Tuning a nanobody against a DnaJ domain

The starting design is a 117-residue nanobody that lays its three CDR loops across the helices of a heat shock protein DnaJ domain protein. All the structures here are models, so every effect on binding is a prediction rather than a measurement.

The target sequence: MQQKKLSPENVYKASRILDLGERASLADIKNRYRKLIKSWHPDKCNDKPEQCREKTKEITWAYEIIVSYCNNYLYSFKKDDIVNNLPVDIQMKERWKKQFMDGHFSL

The starting nanobody: QVQLQESGGGLVQPGGSLRLSCAASGSLSGAIIVGWYRQAPGKQREPVAISYLGLDPEYAEPVKGRFTISRDNAQNKVYLQMNSLKPEDTAVYYCWLDSFDEPPGSWGQGTQVTVSS

Predicted starting complex, target first:
């Protein structure tokens, strides 16, 4: 059984196995894991069962590493940091609101 | 290899309930996939309920809302609660386990579920 060790090397390797971008939400990570693990399910690998088993082990190991990374992540709750870490559509909405409100008051 | 023993099948009337049990020889804490499959006479074995590590369970369309997969890691058991049973649920039911430590074994004898008036 591969060791579930939280380390920079394992986190990066896990992120590549799950094909994560440089930034991903927990929902994105879970959705990528779901898609990958189902595509390698042994029921779909009748001609190469050992290859699919090794892939499912690898994918599941990667998911557990990334979950551990996320569970130990130190989020910033400073006001200015929060906006930068919201989904892009909300970030744009909040920045338009701030720009509009600041312009209104600075008149 | 993990050894699995299915039980809890039987004869039941339509609308009835059964709970299937699957005893595992090893620890369920290393399980990647836990599932229930069924095979009706003359048909291929088909998945019924599948639980991947870290995900909510998935169910075949004919059984959604009626069947529930669960597990008890302390007792090393997997369950399939079957409610509102229909004649088309008649089949031999098999459990399946794939884990980090042990490959899946051969399919066992299963447990017969018969839904008939």
């Amino acid at each position: 059984m591969q060791q579930k060790k939280l380390s920079p090397e394992n986190v990066y390797k896990a992120s590549r196995i799950l094909d994560l971008g440089e930034r991903a939400s927990l929902a994105d990570i879970k959705n990528r894991y779901r898609k990958l693990i189902k595509s390698w399910h042994p029921d779909k690998c009748n001609d190469k069962p050992e290859q699919c088993r090794e892939k499912t082990k690898e994918i599941t190991w990667a998911y557990e590493i990334i979950v551990s990374y996320c569970n130990n992540y130190l989020y910033s709750f400073k006001k200015d940091d929060i906006v930068n870490n919201l989904p892009v559509d909300i970030q744009m909405k909040e920045r338009w609101k701030k720009q509009f409100m600041d312009g209104h008051f600075s008149l | 290899q993990v050894q699995l023993q299915e039980s809890g099948g039987g004869l039941v009337q339509p609308g009835g309930s059964l709970r299937l049990s699957c005893a595992a020889s090893g620890s369920l804490s290393g399980a990647i996939i836990v599932g229930w499959y069924r095979q009706a006479p003359g048909k291929q074995r088909e998945p019924v309920a599948i639980s991947y590590l870290g995900l909510d369970p998935e169910y075949a369309e004919p059984v959604k809302g009626r069947f529930t997969i669960s597990r008890d890691n302390a007792q090393n058991k997997v369950y399939l609660q079957m409610n509102s049973l229909k004649p088309e649920d008649t089949a031999v039911y098999y459990c399946w386990l794939d884990s980090f430590d042990e490959p899946p074994g051969s399919w066992g004898q299963g447990t017969q579920v018969t839904v008939s008036s």

Numbering runs sequentially along each chain, with no antibody scheme, and every swap is in the binder. In CDR1, I32 rests against target K57 and T60. CDR2 covers the target's stretch from K30 to H41 and reaches its T60 and E64, with binder E58 forming a salt bridge to target K38. CDR3 gathers around target R53, while framework Y37 hydrogen-bonds to target D43. This design is the current lead until a mutant beats it.

Problem: Is Y52G predicted to give better affinity than the current lead?

Solution: No, far poorer affinity. Y52 in CDR2 packs against target I37, K38 and H41, and with glycine the model cannot place the binder reliably. Losing the ring probably empties that patch and loosens the loop.

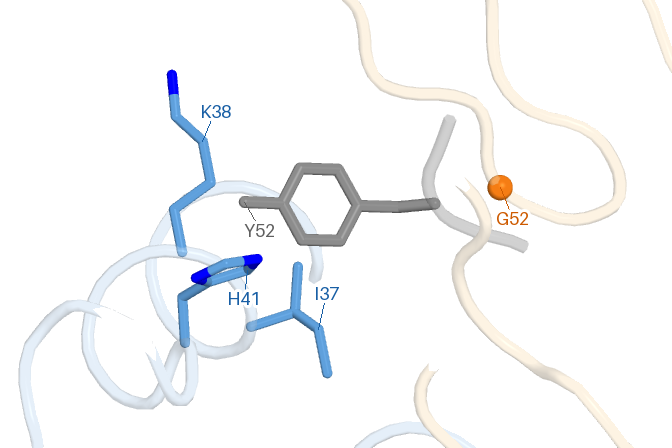
Y52G laid onto the earlier pose near target I37, K38 and H41, with the old side chain in gray, the new residue in orange and the target's residues in blue. Each close-up shows one of several predicted models, with close polar atoms joined by dashes; the text follows the consensus of the predictions, so the two can differ.

Problem: Should I32V be considered a gain-of-binding variant in the model?

Solution: No, it loses a great deal of binding. I32 leans on target K57 and T60, whereas the valine mutant finds no convincing fit. Valine is just one carbon smaller, which suggests that this contact needs isoleucine's full reach.

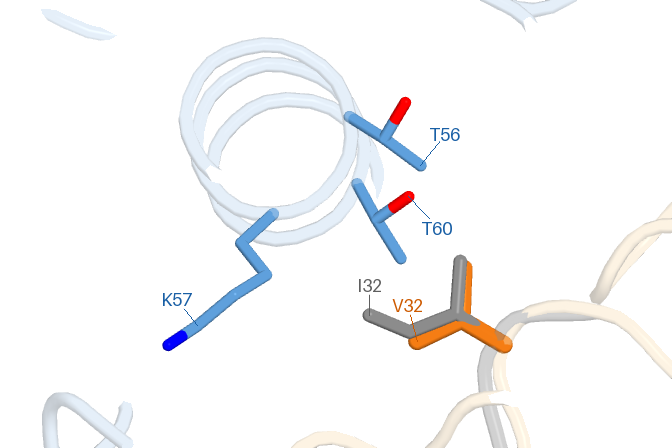
I32V beside target T56, K57 and T60.

Problem: Is I32L a predicted gain-of-affinity substitution?

Solution: No, it sharply reduces affinity. The packing on target K57 and T60 again gives way to an uncertain placement. Leucine matches isoleucine in size but branches farther from the backbone, so shape seems to matter as well.

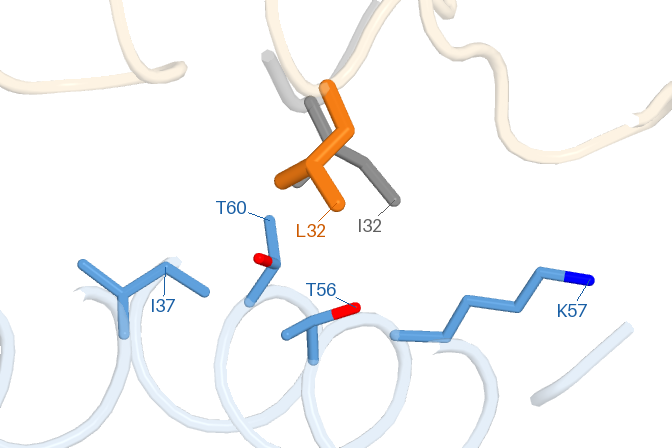
I32L beside target I37, T56, K57 and T60.

Problem: Does P104S give better computed affinity than the current lead?

Solution: No, much poorer affinity. P104 in CDR3 only grazes target R53, yet the serine mutant has no dependable pose. So light a contact does not explain the loss. Proline restricts the backbone, and it may be holding the loop in shape.

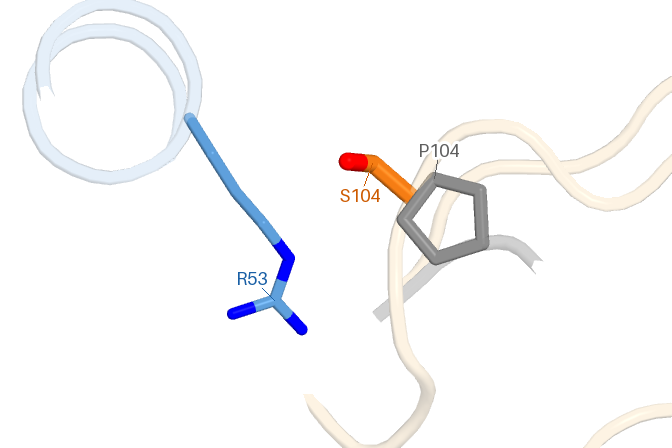
P104S near target R53.

Problem: Should I32W be expected to gain binding?

Solution: No, it loses binding, though less than valine or leucine does here. The large indole may fit poorly where isoleucine meets target K57 and T60, but its placement is too uncertain to show why the loss is milder.

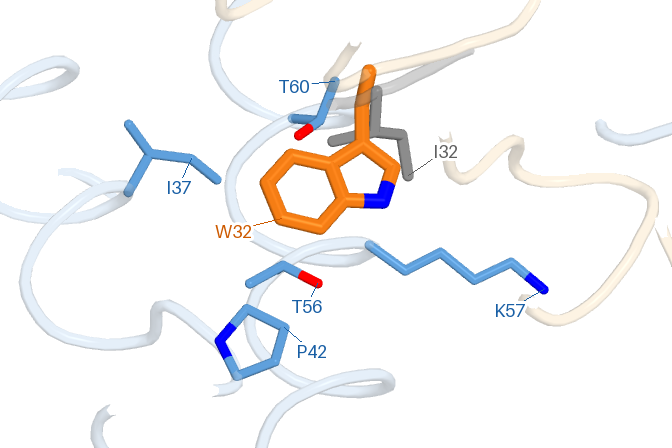
I32W among target I37, P42, T56, K57 and T60.

Problem: Is L55I a gain-of-affinity substitution in the model?

Solution: No, it reduces affinity. L55 in CDR2 nestles against target K30, Y33 and R34, where an aromatic ring and the carbon stems of the charged residues can cradle a hydrophobic group. Isoleucine yields no trustworthy pose, perhaps because its branch sits too near the backbone.

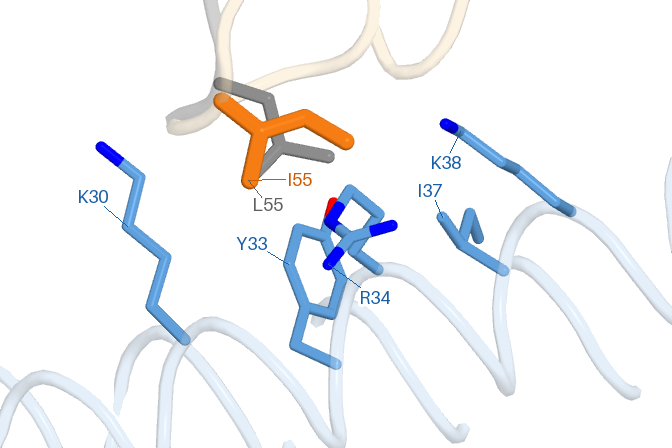
L55I beside target K30, Y33, R34, I37 and K38.

Problem: Is I32D/Y52R predicted to give better affinity than the current lead?

Solution: No, far poorer affinity. Charges replace I32, which packs on target K57 and T60, and Y52, which packs on target I37, K38 and H41. The model finds no settled arrangement. Either swap could disrupt packing, and their effects cannot be separated.

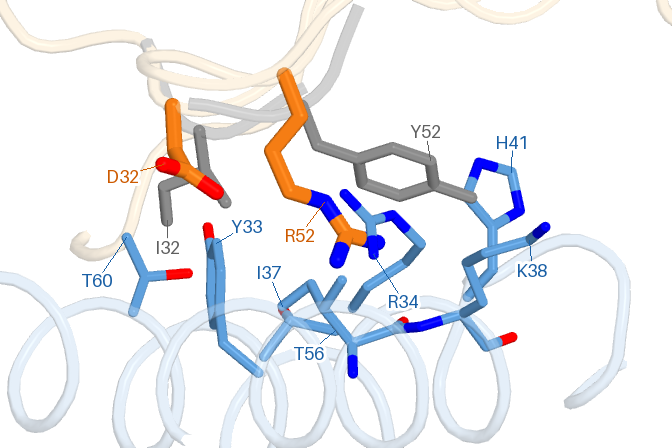
I32D/Y52R laid onto the earlier pose, with target Y33, R34, I37, K38, H41, T56 and T60.

Problem: Should L53K/G105P be considered a predicted gain-of-binding variant?

Solution: Yes, it gains binding and becomes the current lead. Binder L53 packs on target T60 and E64. Lysine instead forms a salt bridge with that glutamate, while keeping the backbone hydrogen bond to target Y33. G105 has no steady contact, and proline there only brushes target R53, though it may stiffen CDR3.

Elsewhere in that loop, F100 leaves target T60 and W61 for P42, R53 and T56, and binder S99 loses its backbone hydrogen bond to target R53. The charge pairing is a plausible contributor, but neither swap can take the credit alone.

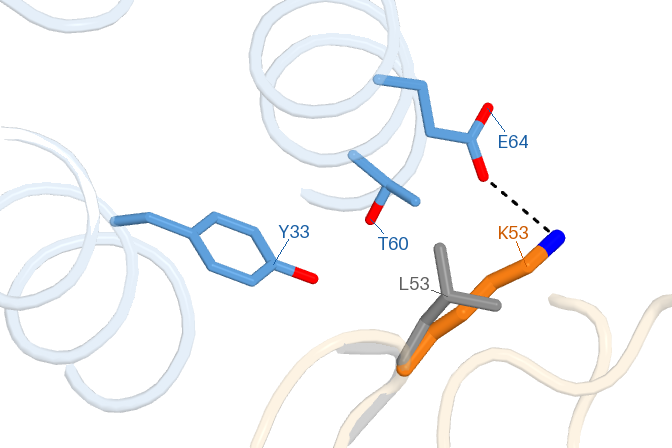
L53K beside target Y33, T60 and E64.

Problem: Is Y52R/K53R a computed gain-of-affinity variant?

Solution: No, it greatly reduces affinity. With no reliable pose, neither Y52's packing on target I37, K38 and H41 nor K53's bonds to target Y33 and E64 have a clear replacement. Arginine at 52 would bring a positive charge close to target K38, a possible cause, but K53R may share the blame.

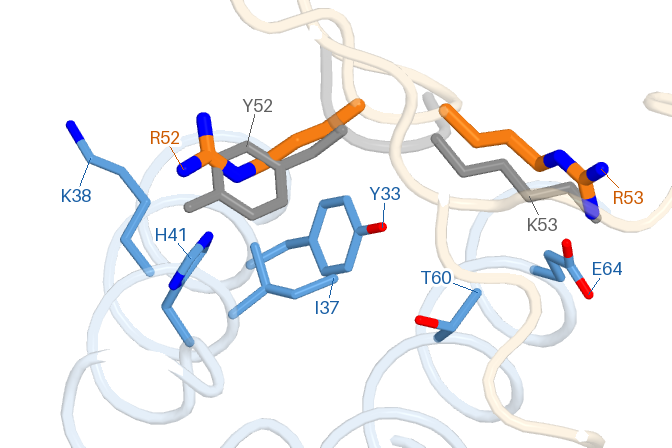
Y52R/K53R laid onto the earlier pose, with target Y33, I37, K38, H41, T60 and E64.

Problem: Does F100M give better modeled affinity than the current lead?

Solution: Yes, better affinity, and the swap is carried forward. Methionine touches the same target residues as phenylalanine: P42, R53, T56 and K57. Meanwhile binder K53 gains packing on target T60, and binder D101 gains a salt bridge to target K57. A flexible chain may let its neighbors settle closer than a rigid ring does.

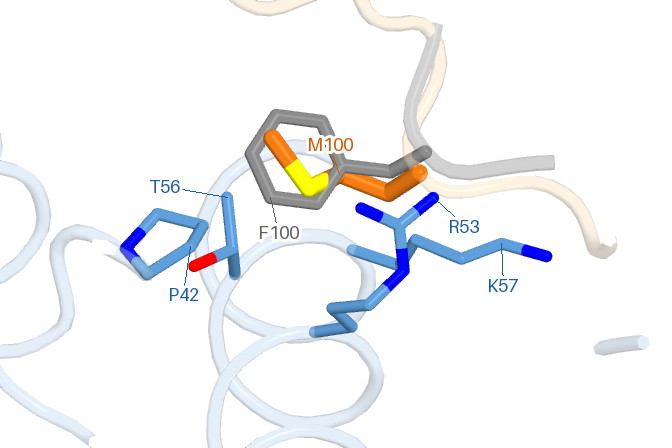
F100M among target P42, R53, T56 and K57.

Problem: Should D101N be expected to gain binding?

Solution: No, binding is about neutral, so the current lead stays. The backbone hydrogen bond to target R53 survives, and the salt bridge to target K57 becomes a hydrogen bond. A neutral polar group of the same size apparently serves as well as the charge.

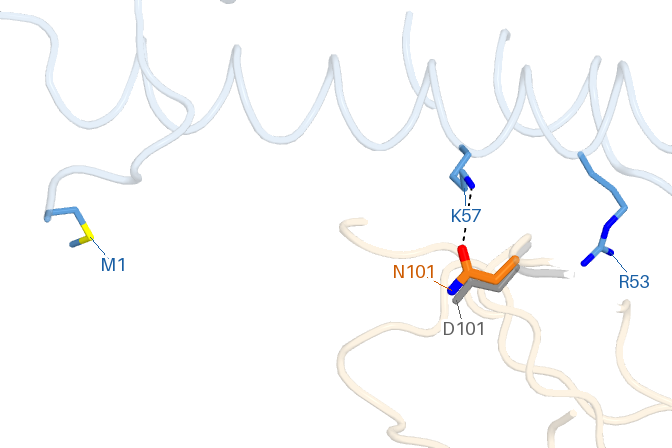
D101N near target M1, R53 and K57.

Problem: Is D101I a predicted gain-of-affinity substitution?

Solution: No, it reduces affinity severely. Aspartate engages target R53 and K57, while isoleucine leaves the binder's position in doubt. Unlike asparagine, its side chain cannot hydrogen-bond, and its branching may also strain the CDR3 turn.

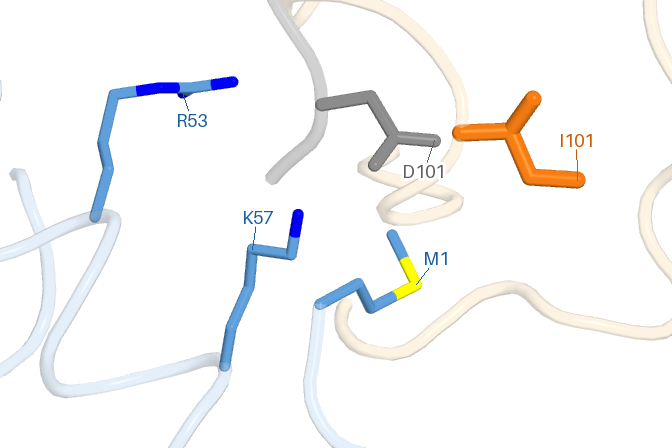
D101I laid onto the earlier pose near target M1, R53 and K57.

Problem: Is D98W predicted to give better affinity than the current lead?

Solution: No, poorer affinity. Position 98 in CDR3 trades its salt bridge to target R53 for packing on target P42, R53 and T56. Binder I32 slides from target K57 toward I37 and T56, and binder K53 comes off target T60. Binder E58 gains a salt bridge to target R34 but stops packing on target K38. The bulky ring may cost more in rearrangement than it returns.

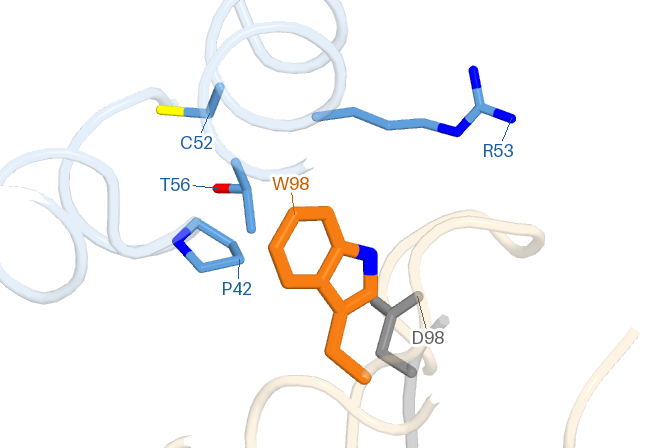
D98W beside target P42, C52, R53 and T56.

Problem: Should D98L be considered a gain-of-binding variant in the model?

Solution: Yes, it gains binding and takes over as the current lead. Leucine also gives up the salt bridge to target R53, packing on target C52 and T56 as the whole pose shifts. Binder I32 gains target I37 and T56 but loses T60, and framework Y37 settles on target P42. Binder Y52 lets go of target H41, and binder M100 of target P42. Set beside tryptophan, this suggests that the site prefers a medium-sized hydrophobic group to either a charge or a large ring.

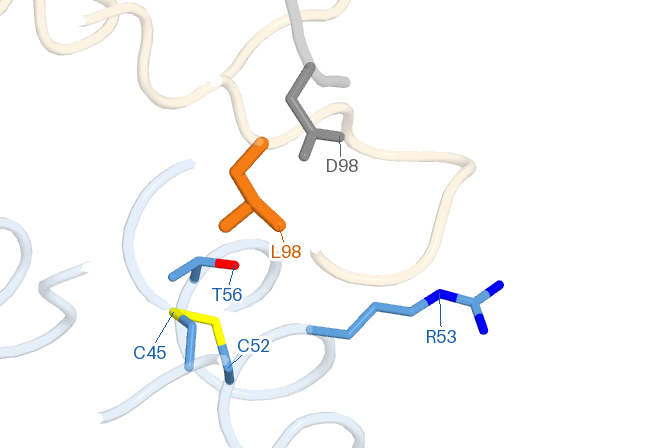
D98L beside target C45, C52, R53 and T56.

Problem: Is I33S/P104Y a computed gain-of-affinity variant?

Solution: No, it reduces affinity drastically. In the current lead, binder I33 only skims target I37 and W40, but P104 now packs on target C45, P49 and C52. The mutant cannot be placed with confidence. Losing proline is a reasonable suspect given P104S, although that mutant starts from a different pose and I33S may contribute here.

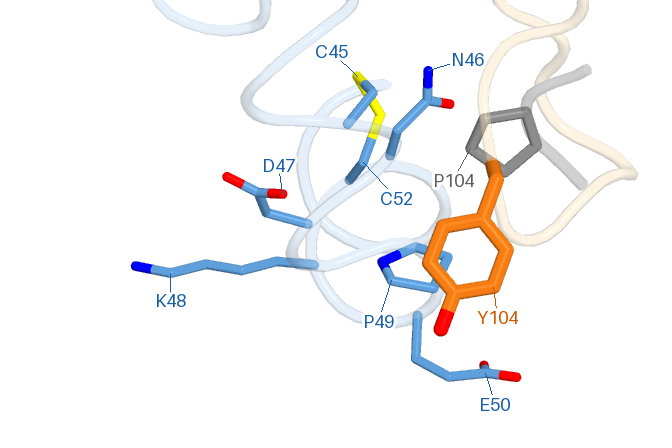
P104Y laid onto the earlier pose beside target C45, N46, D47, K48, P49, E50 and C52.

Problem: Does D101N, now added on top of D98L, give better predicted affinity than the current lead?

Solution: No, about equal affinity, and aspartate stays. In the shifted pose, D101 makes only glancing contact with target R53, and asparagine makes no lasting contact, so there seems little to gain or lose.

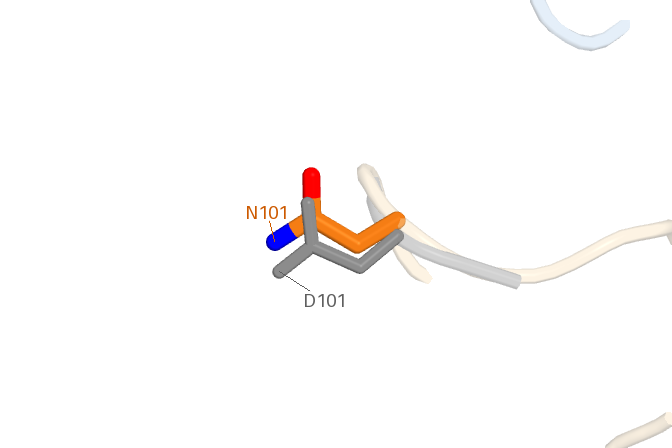
D101N, with no target residue close enough to be drawn.

The best design overall is L53K/D98L/F100M/G105P. It is predicted to bind far better than the start, with moderate confidence in its modeled interface.

The final nanobody: QVQLQESGGGLVQPGGSLRLSCAASGSLSGAIIVGWYRQAPGKQREPVAISYKGLDPEYAEPVKGRFTISRDNAQNKVYLQMNSLKPEDTAVYYCWLLSMDEPPPSWGQGTQVTVSS

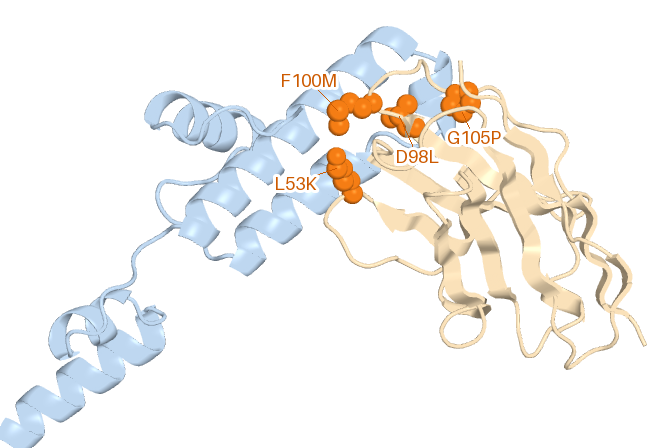
The final complex, with the target in pale blue, the binder in pale orange and the side chains that differ from the start as orange spheres.

The predictions favor well-fitted hydrophobic packing with a few complementary charges. In CDR1, they favor isoleucine at 32, against target I37 and T56. In CDR2, they favor tyrosine at 52 on target I37 and K38, and leucine at 55 on target K30, Y33 and R34. Binder K53 pairs with target E64, and binder E58, never varied, pairs with target R34 and K38.

In CDR3, the models favor leucine at 98 on target C52 and T56, flexible methionine at 100 on target K57, and proline at 104 on target C45, P49 and C52. Binder Y37, W96 and W107, also never varied, gather on target P42. Proline at 105 is supported only together with K53.

They disfavor stripping the ring from binder position 52, putting tryptophan at 98, replacing P104, or exchanging the small polar residue at 101 for isoleucine. Above all, they warn against assuming that similar hydrophobic residues are interchangeable: at 32 and 55, even the closest relatives lower predicted affinity.